Minibinder replacements against a GNAT family acetyltransferase

The binder covers a mixed surface on a GNAT family acetyltransferase from Gammaproteobacteria, where helices, strands and loops bring together nonpolar patches and many acidic side chains. The binder has 76 residues and docks mainly through its second helix, with help from the first and third.

Target: MTVKLISAQVSGRGIVENLFRYYLYDMAVFMGWRVNKNGEYDVNLSLLDEYWSEPDNHPYLIQYQGEIAGFSLLRRYPDEESNYDIGQFFVLRKFEGKGVGREAFKQSVALYPGPWLTRVLHENKSALGFWLKVIAELTDGDFQHQTEVDVDLPMHFIRYQSVAAET

Starting binder: MSRKRRRRRKKIEKLKRLLEKRFEYILGMEPNQGKFFLFLLIQEFKRKVKRLDDSELTKIFKEFMKKVRERFRKKR

The two are predicted to dock like this:
Amino acid sequence: MTVKLISAQVSGRGIVENLFRYYLYDMAVFMGWRVNKNGEYDVNLSLLDEYWSEPDNHPYLIQYQGEIAGFSLLRRYPDEESNYDIGQFFVLRKFEGKGVGREAFKQSVALYPGPWLTRVLHENKSALGFWLKVIAELTDGDFQHQTEVDVDLPMHFIRYQSVAAET
Amino acid sequence: MSRKRRRRRKKIEKLKRLLEKRFEYILGMEPNQGKFFLFLLIQEFKRKVKRLDDSELTKIFKEFMKKVRERFRKKR
């Protein structure tokens, strides 16, 4: 399997923004969203600004066999600054069922060994299944899963450790 | 006024405008969509508000969160 993370420098931001529109399309399937009167899912691309302005944020493109396959947008979790967080994560549907997401996740957390936090909205049950599966595989089941309320939004909080790849 | 204090004041005003614009956009969305975008954005907003530590900015943030909670709350 040939999955690579490529740093999305400022010049690569447009690529992430284009992929983000597809990400919203996929999310709409799970979240039951409706398009607006113009046939669009609302998007505010300024939500991505901090991935290029904050030194603790690390945007990556996911590449599979030389082809752009998605993104992995990493950040230090603001309320628990010792933790990293996958802020947004997306693999194009073309690459589903090939283990691309699993491998991209493993590579992402290996870049920043230490404590990690993954949050999932209670309403996003399909994402919860994915994260529990790949985190359990990564940690051999050594993680903590709690239901918490953050800013009045009920969420699943999954806390785990990532270790550097053995060299 | 010191150079550091003048720069901090400019950052606070810029963030106030940004918060107002983004929350207005979120409040105008369908509730499930707005809740999702809030979920994506809220941690960076919290971080920026905390770092600047300004009472007016904190009040504005709390008022927007109150409106958001009322808009997105499901009735039982």

All structures and changes in binding here come from computation, not measurement. Replacements are always in the binder, and each design is compared with the parent sequence, the best one up to that point.

1. Is F36I expected to enhance or reduce affinity? It is expected to reduce it. On the second helix, F36 rests against target Y23, M27 and W33. The smaller, branched isoleucine may fill this aromatic and methionine patch poorly, but the variant cannot be placed reliably, so its contacts are unknown.

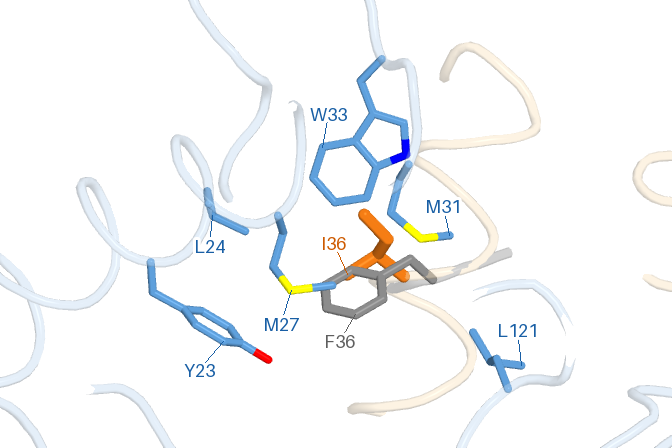
F36I, laid onto the earlier design's pose near target Y23, M27 and W33, with the old side chain gray, the new one orange and target residues blue. The close-ups each come from a single predicted structure, whose polar contacts are dashed; the description keeps to bonds found in a majority of the models.

2. Is F37R/F39Y/K46R a predicted upgrade over the parent sequence? No, it is a sideways move. These second-helix replacements reshuffle contacts. Position 37 leaves target L24, V43 and L47 for a hydrogen bond to the backbone of target D42. Y39 keeps target M155 but trades R119 and L121 for L153, while R46 keeps the salt bridge to target D79 and drops D150. Gains and losses may cancel, and the parent sequence stays.

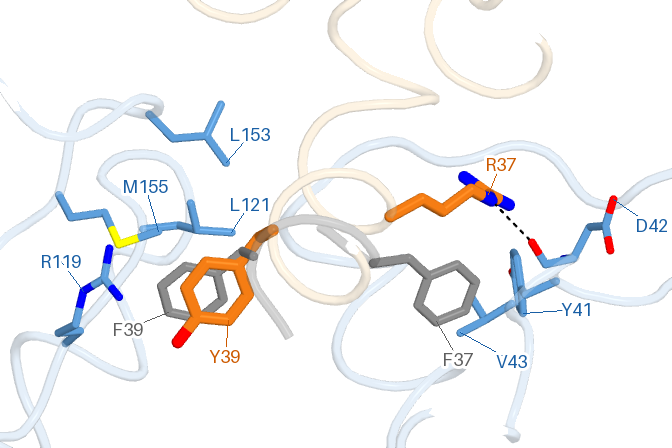
F39Y and F37R with target D42, V43, L153 and M155.

3. Is the R3K/L38F/I42V variant expected to keep, gain or lose binding? It is likely to gain, and becomes the parent sequence. Position 3 makes no lasting contact either way. On the second helix, position 38 moves from target L153 to V151, which position 42 continues to touch. A larger and a smaller nonpolar side chain may fit well together around that loop, though no single replacement can be credited.

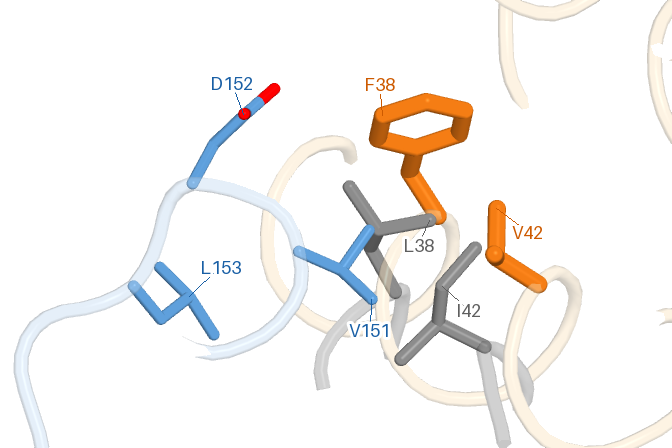
L38F and I42V with target V151, D152 and L153.

4. Would you expect R22S/F38M to destabilise the complex? Yes, the complex is likely destabilised. On the first helix, R22 hydrogen-bonds to target S46, whereas the short serine makes no steady contact. M38 likewise gives up the phenylalanine's hold on target V151. Either loss could be responsible.

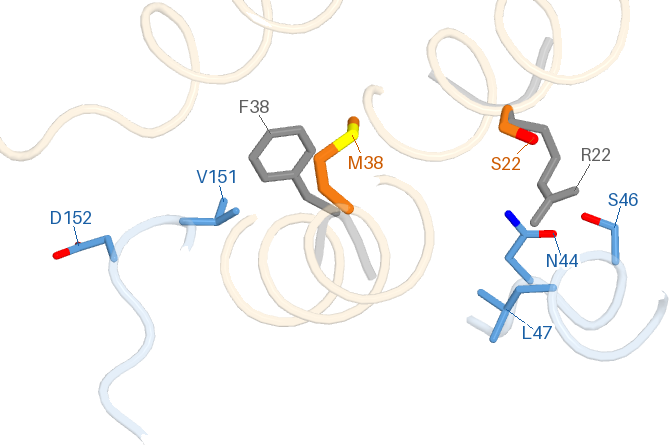
R22S and F38M with target S46 and V151.

5. What is the predicted binding outcome of E44S? An improvement, and it is carried forward. E44, on the second helix, puts its negative charge close to target E50. Serine still touches E50 but is neutral, so relief of repulsion is the likely explanation.

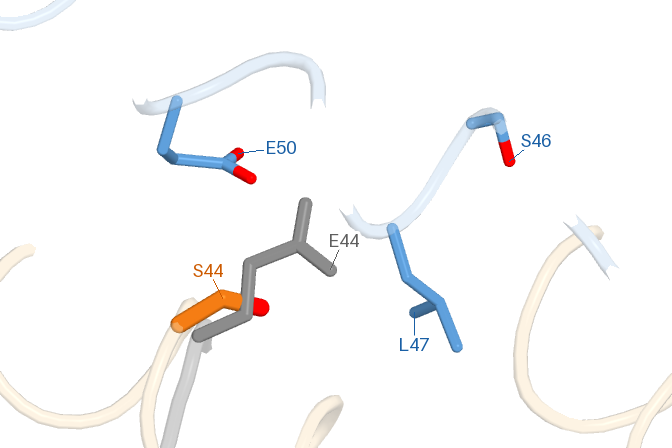
E44S with target S46, L47 and E50.

6. Following F39E/R69K, how does the binder compare with the parent sequence? It is predicted to bind far worse. F39 lies against target D150, V151, L153 and M155. Glutamate gains a salt bridge to target R119 but keeps little of that packing and brings its charge near D150. On the third helix, K69 loses the arginine's salt bridge to target D152. Both changes plausibly hurt on this acidic loop.

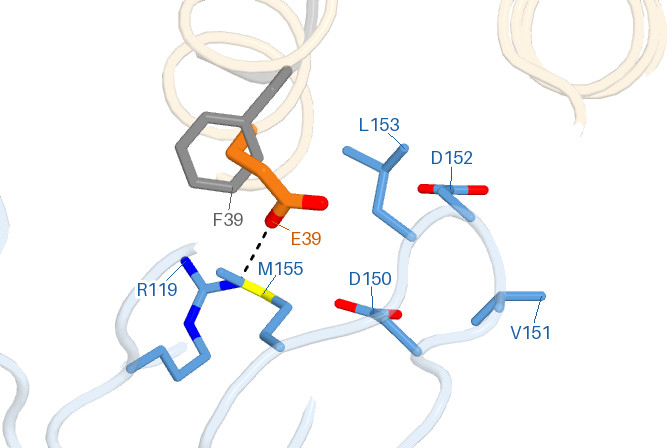
F39E with target R119, D150 and M155.

7. Should F36L/F39Q/K48Q raise or lower affinity? It is expected to lower it. L36 keeps target W33 but loses M27 and L121. Q39 gives up target M155 and hydrogen-bonds to the backbone of D150. Further along the second helix, Q48 only grazes target E54, where lysine forms salt bridges to both E50 and E54. Lost packing and lost charge pairing are both candidate causes.

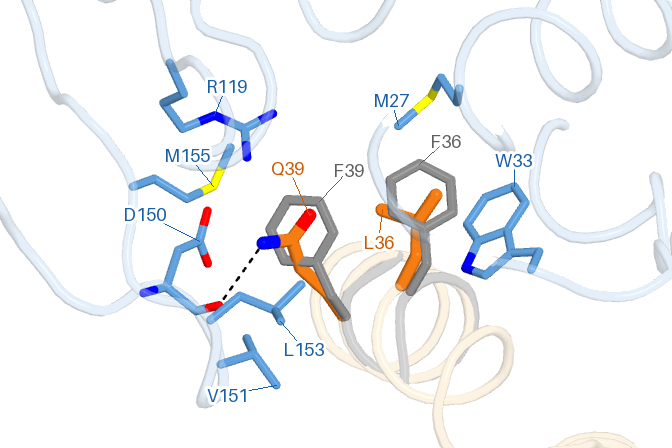
F39Q and F36L with target M27, W33 and D150.

8. Does R47Q rate as an upgrade for predicted binding? Yes, and it joins the parent sequence. This second-helix arginine forms salt bridges with target D56 and E81. Glutamine surrenders them, stays against target P78 and hydrogen-bonds to N57, while binder K50 takes over the pairing with E81. Exposed salt bridges can be worth little, so a shorter, well-placed polar group may serve better here.

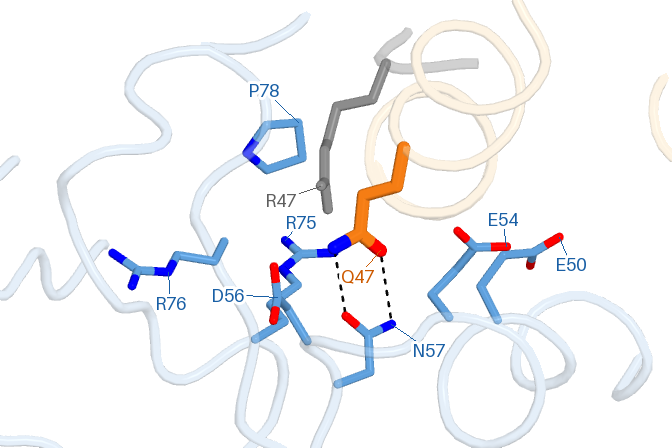
R47Q with target D56, N57 and P78.

9. Would the L18F/Y25L/F39Q variant be expected to keep, gain or lose binding? It is likely to lose a great deal. Position 18, on the first helix, only skims target S46 and D49 before and after. Nearby, Y25 lies along target D42, V43 and N44 and hydrogen-bonds to the V43 backbone, a bond leucine's side chain cannot make. L25 merely brushes N44. Q39 keeps only target V151 and L153, and binder R22 loses its salt bridge to target E50. The blame cannot be apportioned from this design.

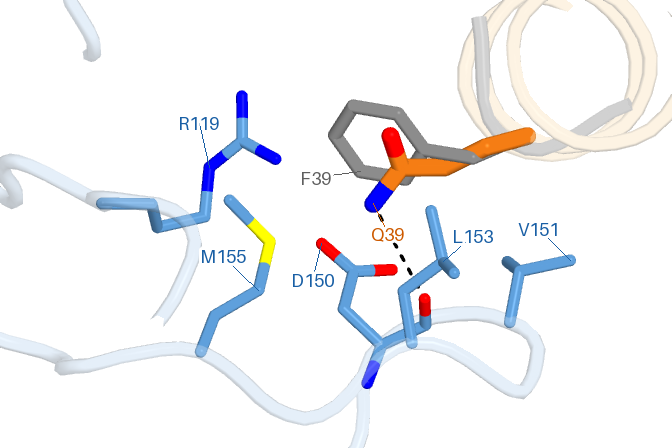
F39Q with target D150, V151 and L153.

10. Would you expect L18F alone to destabilise the complex? Yes, it is likely to be strongly destabilised. The ring now presses on target S46, and binder R22 loses its hydrogen bond to that residue's backbone and its salt bridges to target D49 and E50. The extra bulk appears to displace the arginine, which could also account for the previous result.

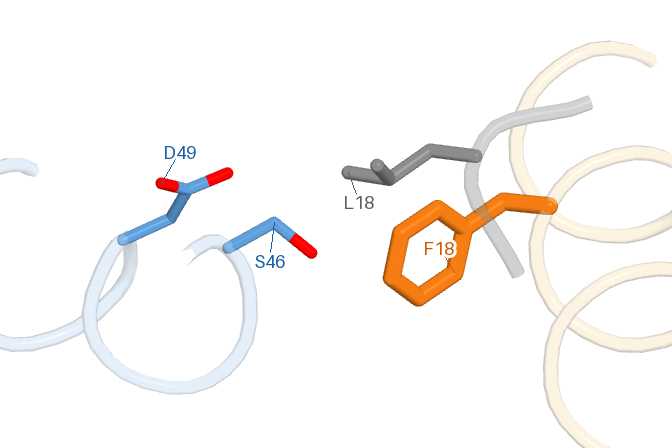
L18F with target S46 and D49.

11. What does N32Y do to predicted binding? It brings a large reduction. At the start of the second helix, N32 hydrogen-bonds to the backbone of target M31. Tyrosine instead uses its own backbone to bond to target W33. Binder F36 loses target L121 and binder Q47 loses target N57, suggesting that the ring unsettles the helix, though the contacts do not fully explain so large a drop.

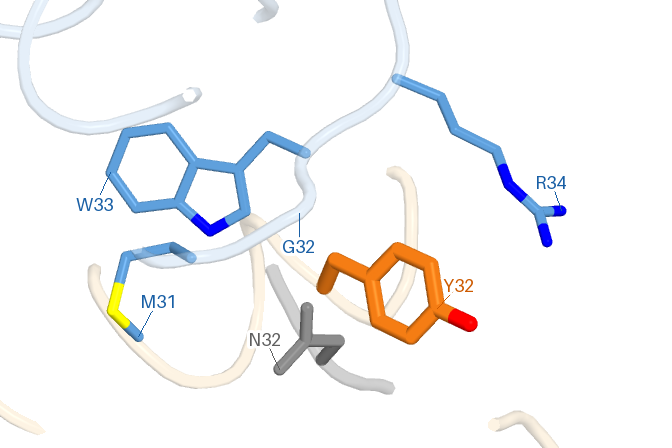
N32Y with target M31 and W33.

12. After F37Q, how does the binder compare with the parent sequence? It is predicted to bind comparably, and the replacement is not kept. Glutamine retains target V43 but loses L24 and L47, while binder Q33 picks up target Y41 and D42. Position 37 seems more tolerant than its nonpolar contacts suggest.

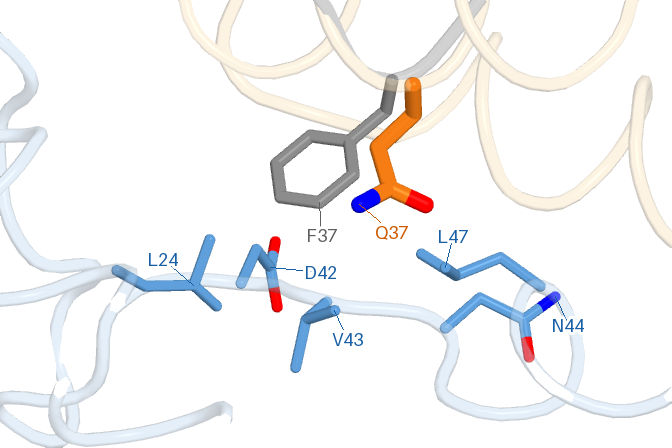
F37Q with target L24, V43 and L47.

13. Is F37M/F39A/L40Y expected to be affinity-enhancing or affinity-reducing? It is expected to be strongly reducing. M37 keeps only target L47. A39 bonds to target R119 through its backbone but abandons the packing on D150, V151, L153 and M155. Y40 moves from target L47 toward R75, G87 and Q88. Since position 37 has tolerated other replacements, the gap at 39 or the bulk at 40 is the likelier cause.

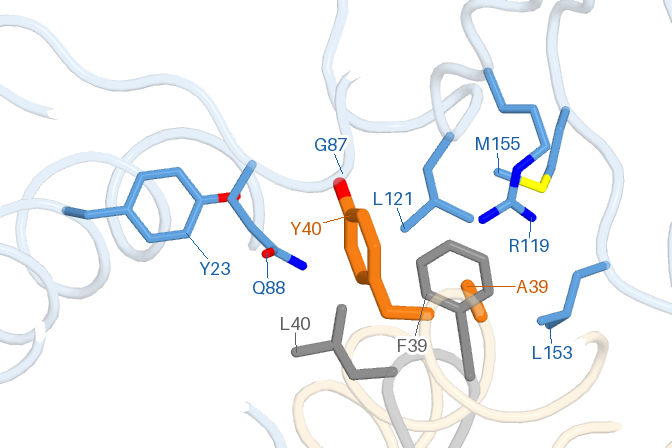
F39A and L40Y with target G87, Q88 and R119.

14. Is R22D/Q43D/S44E a predicted upgrade? No, it is a large downgrade, and the binder shifts position. D22 still hydrogen-bonds to target S46 but loses the salt bridges to D49 and E50. On the second helix, D43 trades target P78, V151 and D150 for bonds to Y77 and R119. E44 restores the like-charge contact with target E50. Together they probably make the binder too negative for this surface.

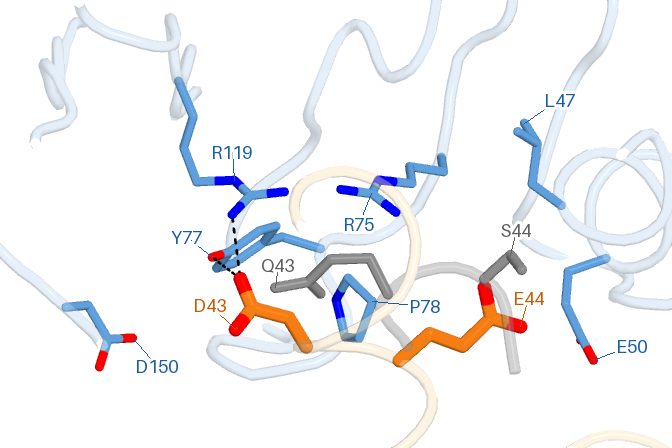
Q43D and S44E with target E50, Y77 and R119.

15. Is the R51W variant likely to keep, gain or lose binding? It is likely to lose binding. Late in the second helix, R51 forms a salt bridge with target E54 and touches P55. Tryptophan finds no stable partner, probably because an uncharged ring has little to offer this acidic edge.

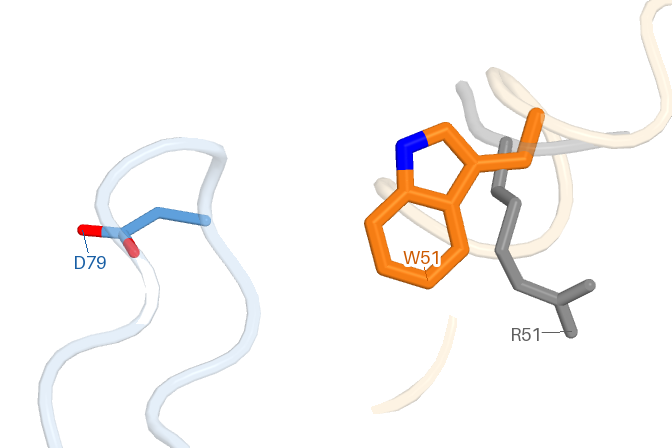
R51W near target D79, with the old binder laid onto the new pose.

16. Would you expect R51K to destabilise the complex? No, stability likely stays the same, and the parent sequence is retained. Lysine leaves target E54 and P55 but forms a salt bridge with E81. Set beside the tryptophan, this suggests that positive charge matters more here than the exact partner.

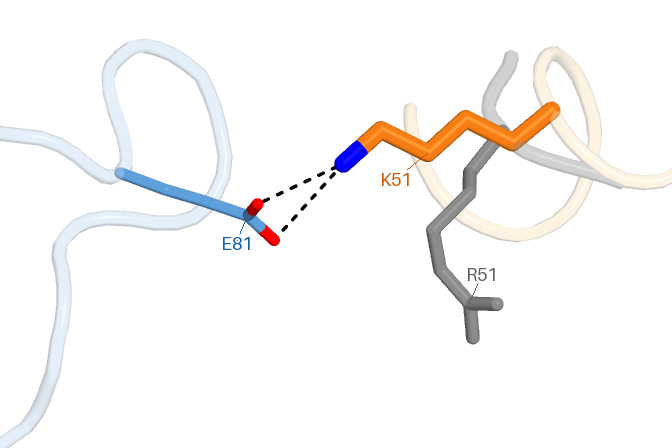
R51K near target E81, with the old binder laid onto the new pose.

17. What is the predicted binding outcome of F39Q/Q43L? An improvement, and both replacements are kept. Q39 loses target M155 but retains V151 and L153 and hydrogen-bonds to the side chain and backbone of D150. L43 gives up the glutamine's bond to target D150 and extends its packing from P78 and V151 to R75 and Y77. The two seem to exchange polar and nonpolar roles, although neither is tested alone. The earlier losses with F39Q may therefore reflect the replacements accompanying it.

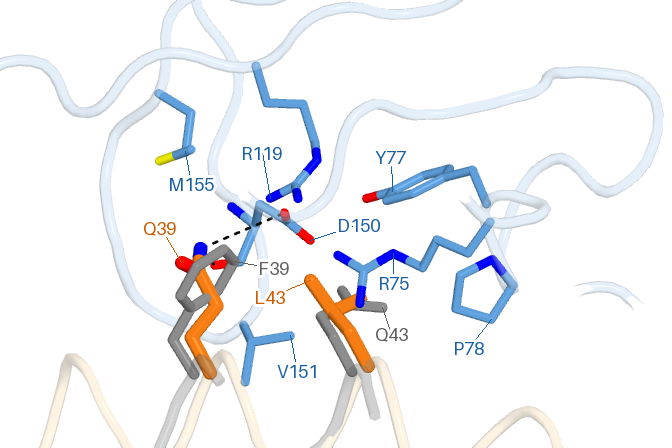
Q43L and F39Q with target R75, Y77, P78, D150 and V151.

This last design is the best overall. It carries R3K/L38F/F39Q/I42V/Q43L/E44S/R47Q and is predicted to bind far better than the starting binder, with a confidently modelled interface.

Final binder: MSKKRRRRRKKIEKLKRLLEKRFEYILGMEPNQGKFFFQLLVLSFKQKVKRLDDSELTKIFKEFMKKVRERFRKKR

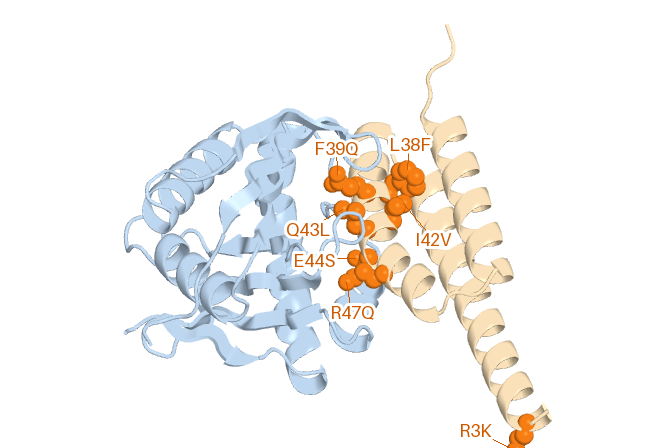
The final complex, with the target pale blue, the binder pale orange and side chains that differ from the start as orange spheres.

The predictions favor a second helix with a nonpolar center and polar flanks. Phenylalanine at binder position 36 suits target M27, W33 and L121, while F38, V42 and L43 gather around target V151. Binder Q39, in company with L43, supplies hydrogen bonds to target D150. Position 37 is more forgiving.

Around this center, the predictions favor a small neutral residue at binder position 44, glutamine at 47 and a positive charge at 51. The best design also keeps binder R22, K48 and R69 paired with target acids, and binder Y25 against the backbone of target V43, although these are only ever replaced in combinations. The predictions disfavor acidic side chains beside target E50 or D150, trimming the ring at binder position 36, and bulky aromatics at binder positions 18, 32 and 51.